# Reworking a minibinder against a bacterial plasmid stabilization protein

The target is a plasmid stabilization protein from Bacteria.

Target sequence: MKYVLHPDAAEEHRRQVTYYEAKQPGLGKRYHAEFRKSVHDACDKLVQYQIVYPPNIRRITFKIFKFDLIYREVDGVIQVLAVANHSRRPGYWLQRL

Starting design, an 86-residue minibinder: GIYFMLDDERTGRVYIVEVLRVERLGPDRRRLEFRFTSLRGESFVRTVEVRLGVPPDATKEQFARVLLDSEELFRKLKAEARAHAQ

A model of the two together, with the target as the first chain:
């Protein structure tokens, strides 16, 4: 299965990668690797992840970085709605529907 | 627009790619304009022509699926990104 990003999700992820890379060389790359893992897991659907907003918005929590991948499936495509820092208001991405 | 990540494992480069424009050239041919944005925020625009079998009544999601499944498209996108980086 393939995925797309909401434009706000794409930009917030890009900015976060840049922020981490500026803090320490290679840190943004490790953060991006967790994003890639989470999207892969959303797309392969071997694990049924928690629904956080009915009927079909789910989250995958990153292992090391304090972020969640917020996503849904529409017509066989995963839509990434957010790469949500745990410090942000829960549900801020609802405006992206 | 349609946004996706382009991870080029050969070069280690990563881009956010946005579909800017879609032009139909024939039943199965499209000219597509893309914005590539590096993770550092540098962006550039490229146009490619590809063969895409899009149903005439495709939804945005169905079109995205056809586009994202195109090996020809991804090969051409990586080639454009590599040429830009020279």

The structures and binding effects described here are all computed estimates, and only experiments could confirm them.

## Y3N/D7N/L39S

The first variant changed three binder residues at once. Y3, on the binder's first strand, paired backbone to backbone with the target's L5 and rested its ring on L5 and P7. D7, on the same strand, hydrogen-bonded to the target's H32 and formed a salt bridge with R36. L39, in a loop, covered the target's V17 and made a backbone hydrogen bond to T18.

The triple replacement was predicted to destabilize the complex severely, so the starting design remained the current lead. The model no longer placed the binder reliably, leaving no new contacts to interpret. Losing the acid opposite R36 and the greasy side chain near V17 may both have hurt, but the three effects cannot be separated.

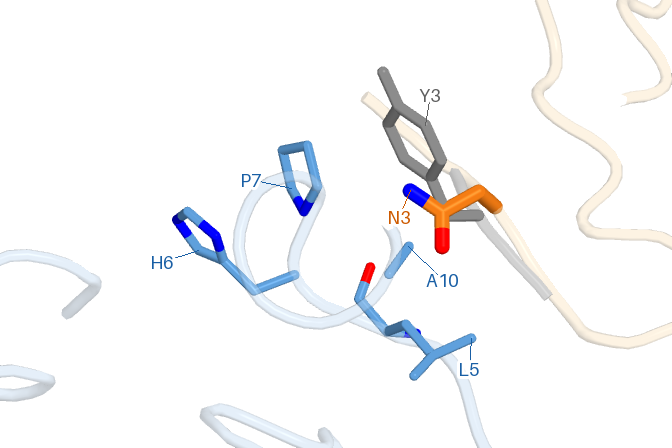
Close-up of Y3N, with the old side chain gray, the new one orange and the target's L5, H6, P7 and A10 blue, the variant being laid onto the earlier design's pose. Here and below, any dashes link polar atoms that lie close in one sampled model; the text counts only contacts that most of the models share.

## Y3V

Here position 3 was changed alone, from the tyrosine that touched the target's L5 and P7 to a much smaller valine.

Predicted binding was improved, and Y3V became the current lead. V3 kept the backbone pairing with L5 and still packed against that residue, though its contact with P7 dropped away. Elsewhere, the backbone of the binder's L39 gained a hydrogen bond to the target's R14. The likeliest reason is size: a compact aliphatic side chain seems to suit this spot better than a large ring.

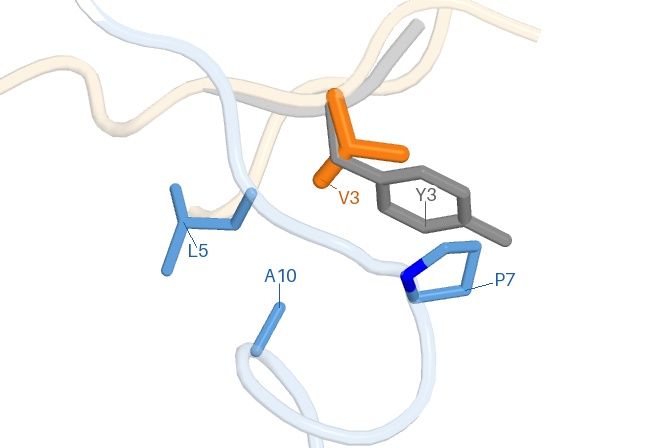
Close-up of Y3V with the target's L5, P7 and A10.

## V3F

This variant put an aromatic ring back at position 3, this time without tyrosine's hydroxyl. The valine it replaced was paired with the target's L5 through the backbone and packed on its side chain.

The replacement was predicted to impair binding, and V3 stayed. Yet F3 kept the pairing and touched both L5 and P7, while the side chain of the binder's R65 gained a hydrogen bond to the backbone of the target's D75. More contacts did not mean a better prediction. Bulk is again the probable problem, since both rings tried here fared worse than valine.

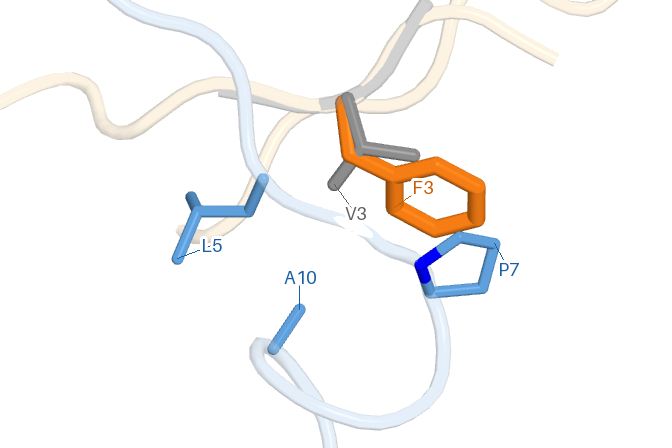
Close-up of V3F with the target's L5, P7 and A10.

## D7E

D7 still held the target's H32 by a hydrogen bond and R36 by a salt bridge. Glutamate has the same negative charge on a side chain one carbon longer.

Computed binding went up, and D7E joined Y3V in the current lead. E7 made the same set of contacts as D7, so the gain does not show at the position itself. Further away, the backbone of the binder's L68 picked up a hydrogen bond to the target's K2, while D69 lost its packing on that lysine. The extra reach may let the acid meet R36 more comfortably, but the contacts alone do not prove it.

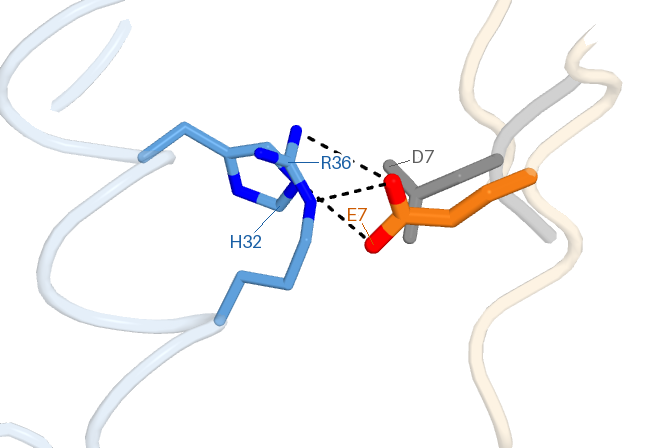
Close-up of D7E with the target's H32 and R36.

## L68D

L68 lies on the binder's helix, where it packed against the target's K2 and hydrogen-bonded to it through its backbone. Aspartate would place a negative charge near that lysine, at the cost of the greasy side chain.

The variant was predicted to destabilize the complex by a large margin, and L68 was kept. No dependable placement of the binder emerged, so the new contacts are unknown. An opposite charge nearby evidently did not compensate in the model, probably because this position needs a hydrophobic side chain.

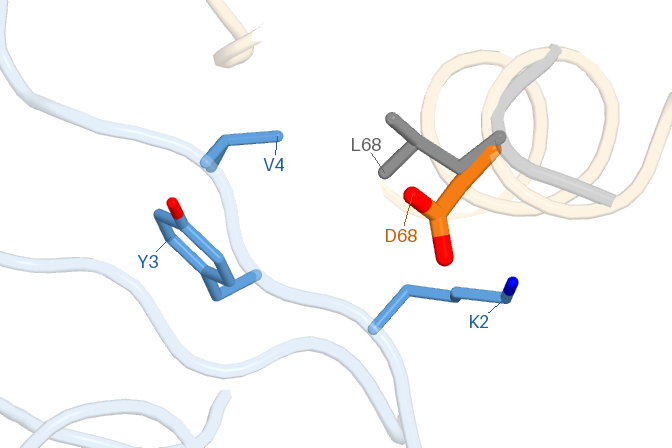
Close-up of L68D with the target's K2, Y3 and V4, the variant being laid onto the earlier design's pose.

## V3F again

The same replacement was tried once more, now with E7 in place. In this lead, V3 touched both L5 and P7 of the target besides pairing with the L5 backbone.

Predicted binding was reduced once more, and the lead did not change. F3 reproduced the valine's contacts exactly, so they cannot account for the loss. The result does fit the earlier inference that a large ring is poorly accommodated here.

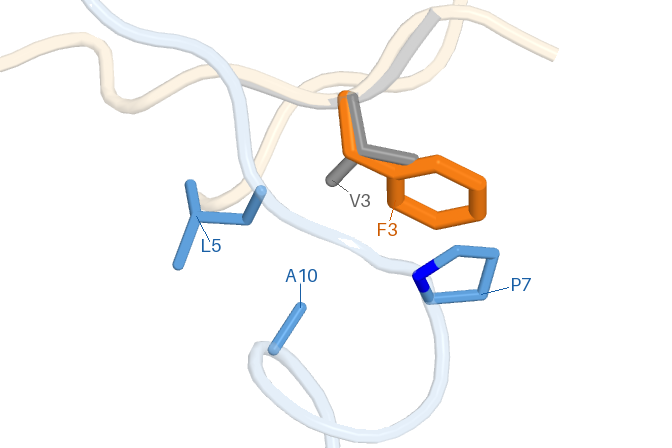
Close-up of V3F with the target's L5, P7 and A10.

## R40K

R40 sits in a loop beside L39 and had only slight contact with the target's R14 and T18. Lysine keeps the positive charge but changes the shape of the head group.

Predicted binding was essentially unchanged, and R40 was retained. K40 brushed the same two residues, and the binder's D69 gained a salt bridge with the target's K2. A like-for-like charge at a lightly engaged position would be expected to matter little.

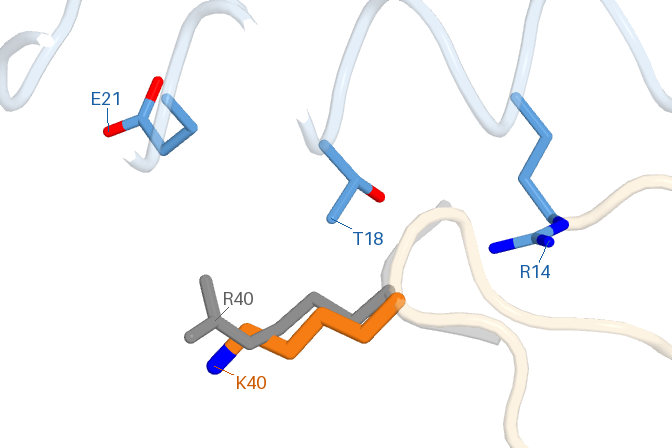
Close-up of R40K with the target's R14, T18 and E21.

## F4V/T59V/R65T

Three replacements came together again. F4, on the first strand, lightly touched the target's Y3 and L5. T59, in the loop before the helix, grazed D75. R65, on the helix, packed over G76 and V77.

The complex was predicted to be strongly destabilized, and the lead stood. V4 kept light contacts with Y3, V4 and L5 of the target, but V59 and T65 had no lasting contact with it. The whole binder shifted, and the binder's E61 also came away from V74 and D75. Loss of contact around the helix is a plausible cause, though no single replacement can be blamed.

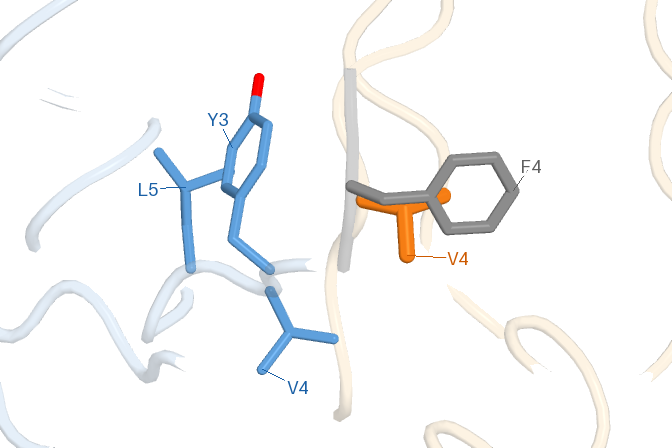
Close-up of F4V with the target's Y3, V4 and L5.

## V14T

V14, on the binder's second strand, packed against the target's H32. Threonine is similar in size but carries a hydroxyl.

Computed binding stayed level, and the valine was kept. T14 made only glancing contact with H32. Since weakening that contact cost nothing noticeable, it probably contributes little.

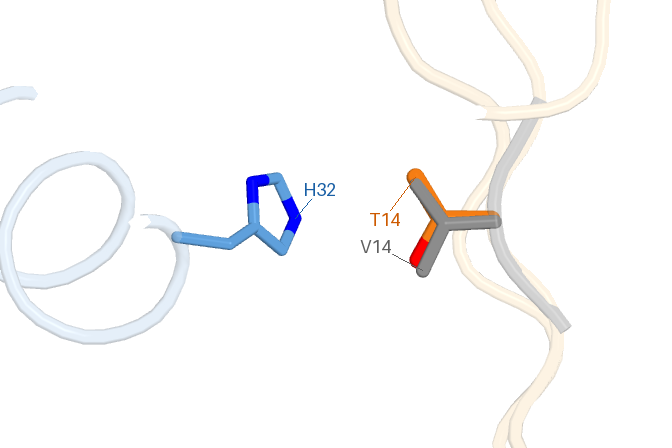
Close-up of V14T with the target's H32.

## V14A

Next, the same valine, still resting on H32, was trimmed to alanine.

The prediction hardly moved, and V14 remained. A14 still reached H32, while the binder's M5 lost its packing on the target's L5. Little seems to depend on side-chain size at position 14.

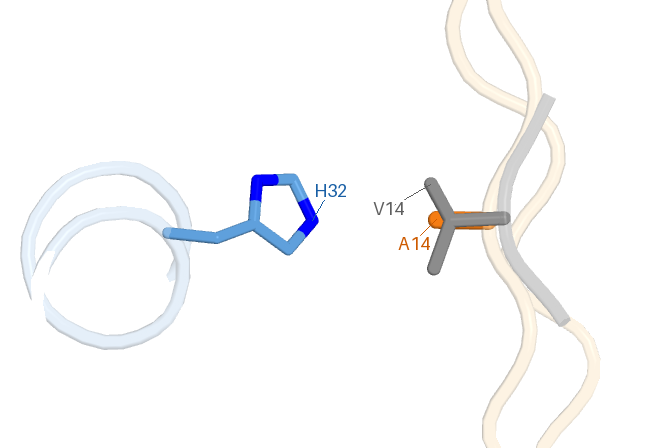
Close-up of V14A with the target's H32.

## E7D/E61K/L68T

This variant returned position 7 to aspartate and changed two helix residues. E7 bound the target's H32 and R36. E61 packed on V74 and D75, hydrogen-bonded to Q79, and sat close to D75, a residue of the same charge. L68 packed on K2 and held it with a backbone hydrogen bond.

The combination was predicted to impair binding, and the lead was unchanged. D7 kept its hydrogen bond to H32 but lost the salt bridge with R36. K61 still packed on V74 and D75, but now lay near the like-charged R72. T68 made only light contacts with M1, K2, Y3 and V4, without the backbone hydrogen bond. Any of these losses could contribute, and the variant does not separate them.

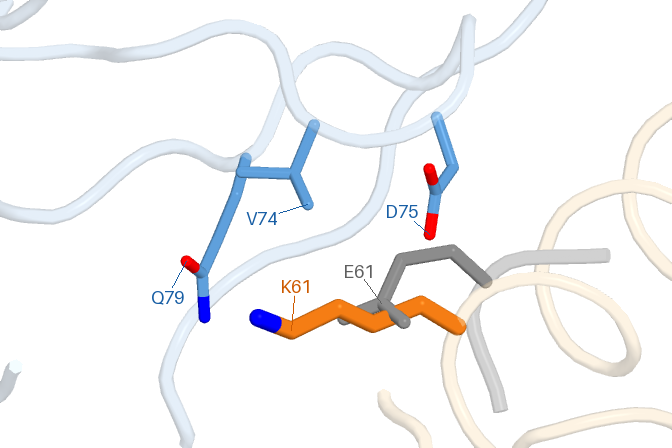
Close-up of E61K with the target's V74, D75 and Q79.

## V14I

Position 14 was then enlarged, with isoleucine replacing the valine that packed on H32.

Predicted binding was again about the same, and V14 stayed in the lead. I14 packed on H32, and the binder's E7 now packed there too. In exchange, L39 lost its contact with V17, and L68 its backbone hydrogen bond to K2. These mixed changes may roughly cancel.

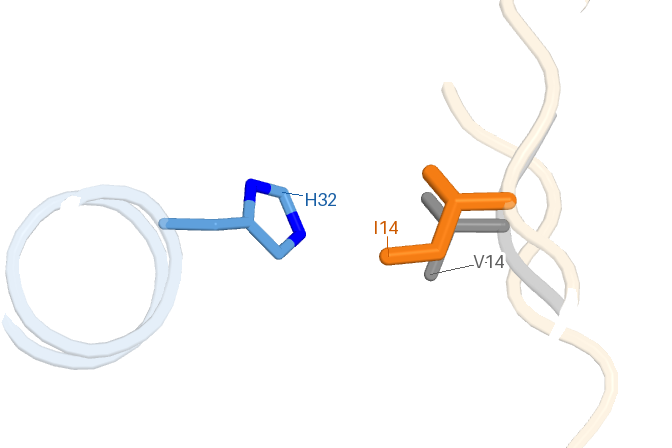
Close-up of V14I with the target's H32.

## E61P

E61, near the start of the helix, was replaced alone by proline. The glutamate had touched V74 and D75 and hydrogen-bonded to Q79, despite its charge lying close to that of D75.

Computed binding showed no clear change, and E61 was kept. P61 packed only on D75. Removing the unfavorable pairing of two acids may have offset the lost contacts.

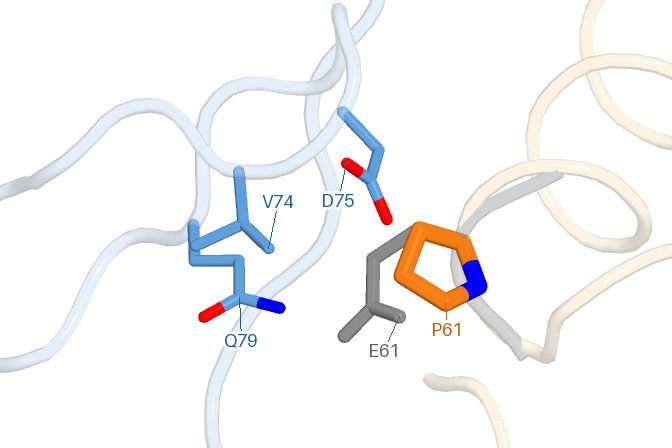
Close-up of E61P with the target's V74, D75 and Q79.

## D69S

On the helix, D69 had slight contact with the target's K2. Serine is smaller and uncharged.

The predicted effect was negligible, and D69 remained. S69 touched K2 just as lightly, although the neighboring L68 lost its backbone hydrogen bond to that residue. The aspartate was probably too loosely engaged for its charge to count for much.

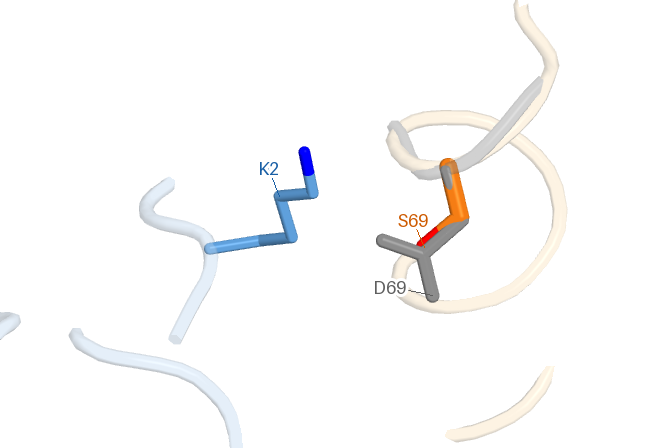
Close-up of D69S with the target's K2.

## L39N/E61I/A64D

L39 covered the target's V17 and H32 and hydrogen-bonded to T18 through its backbone. E61 had the contacts already described with V74, D75 and Q79. A64, on the helix, lightly touched V4.

Together, the replacements were predicted to destabilize the complex greatly, and the lead held. The binder could not be placed with confidence, so no new contacts can be described. Putting polar or charged groups at the hydrophobic positions 39 and 64 is a reasonable suspect, but the share of each change is unknown.

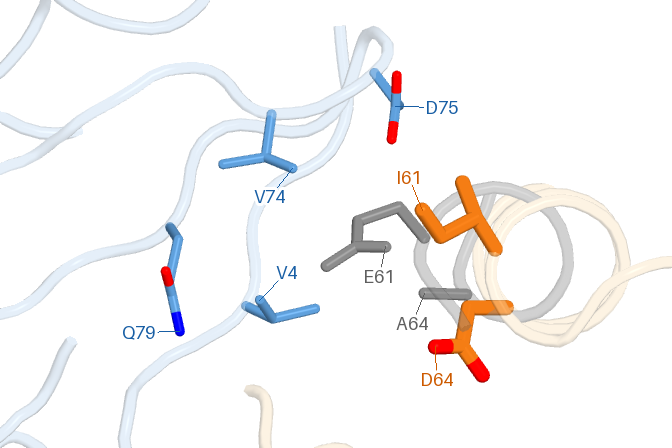
Close-up of E61I and A64D with the target's V4, V74, D75 and Q79.

## G1N/V14T/E61F

G1, in the loop at the start of the chain, had no lasting contact with the target. V14 packed on H32, and E61 touched V74, D75 and Q79. This variant changed all three.

It was predicted to stabilize the complex, and it became the current lead. F61 packed across the target's V4, V74, D75 and Q79, while N1 lightly touched P7 and T14 only grazed H32. Around them, the binder's T59 gained a hydrogen bond to D75, Q62 packed on D75, and D69 formed a salt bridge with K2. V14T had made no clear difference alone in the earlier lead. The broad contact of the aromatic F61 is therefore a likely contributor, but neither it nor N1 was tested separately.

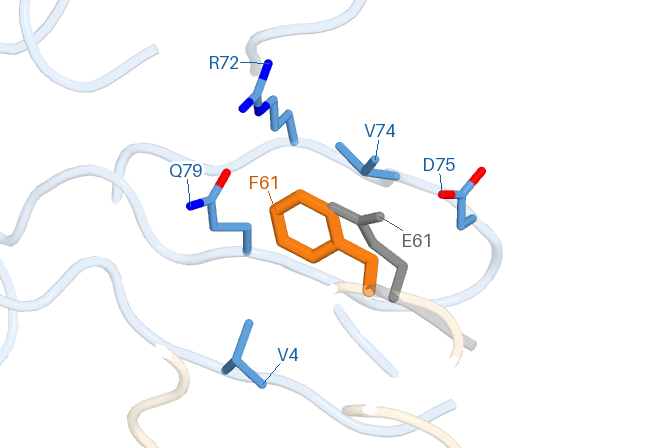
Close-up of E61F with the target's V4, R72, V74, D75 and Q79.

## R65E

R65 packed on the target's V77 from the helix. Glutamate reverses its charge.

Predicted binding was unchanged, within the resolution of the comparison, and R65 was retained. E65 also packed on V77, while Q62 lost its contact with D75 and L68 its backbone hydrogen bond to K2. The charge at position 65 appears to matter little.

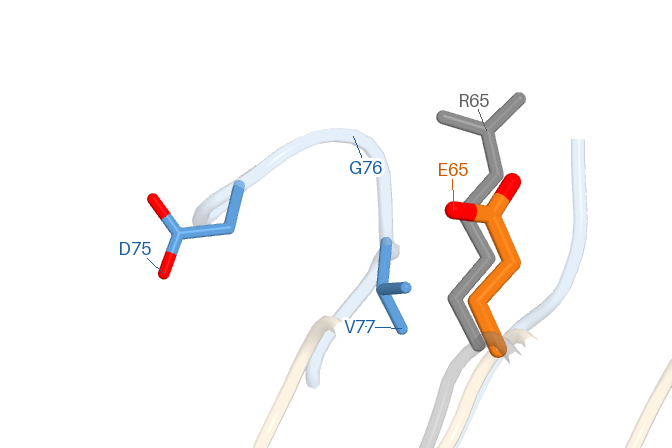
Close-up of R65E with the target's D75, G76 and V77.

## The final design

The best design overall was the lead set by G1N/V14T/E61F, which also carries Y3V and D7E. Its predicted binding is far better than that of the starting design.

Final design: NIVFMLEDERTGRTYIVEVLRVERLGPDRRRLEFRFTSLRGESFVRTVEVRLGVPPDATKFQFARVLLDSEELFRKLKAEARAHAQ

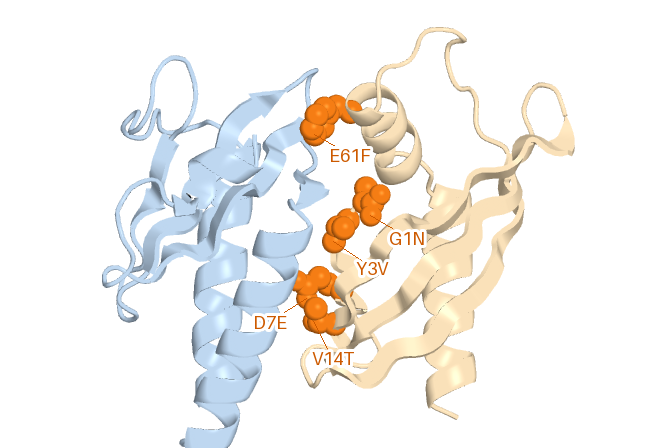
The whole final complex, with the target pale blue, the binder pale orange and the side chains that differ from the start shown as orange spheres.

## What this target wants from a binder

The predictions favor a binder strand that pairs with the target's L5 and carries a compact aliphatic side chain at position 3. Valine did better than tyrosine and, twice, better than phenylalanine, even when the ring made as many contacts or more.

Position 7 calls for an acid facing the target's H32 and R36, and glutamate is favored over aspartate. The binder's E9 also forms a salt bridge with R36 in the final model, but it was never varied.

Hydrophobic side chains supply much of the remaining interface. M5 meets L5, H32 and F35; I16 meets A10 and R14; L39 meets V17 and H32. M5 and I16 were not tested, and L39 was replaced only within failed combinations, so keeping it is prudent rather than proven. The case for L68 beside K2 is firmer, because aspartate there was heavily penalized on its own.

At position 61, a broad aromatic side chain over V4, V74, D75 and Q79 looks promising, although phenylalanine arrived with two other changes. Proline was tolerated there; lysine and isoleucine appeared only in losing combinations, so neither can be judged alone.

Other positions offer more freedom. Position 14 accepted alanine, threonine and isoleucine, and R40K, D69S and R65E each made little difference. That tolerance covers only the replacements tried: R65T was part of a variant that fared very badly.

The main things to avoid are a bulky ring at position 3, loss of the acid at position 7, and a charge in place of L68. The run also warns against counting contacts as if each were a gain, because several came or went with little predicted effect.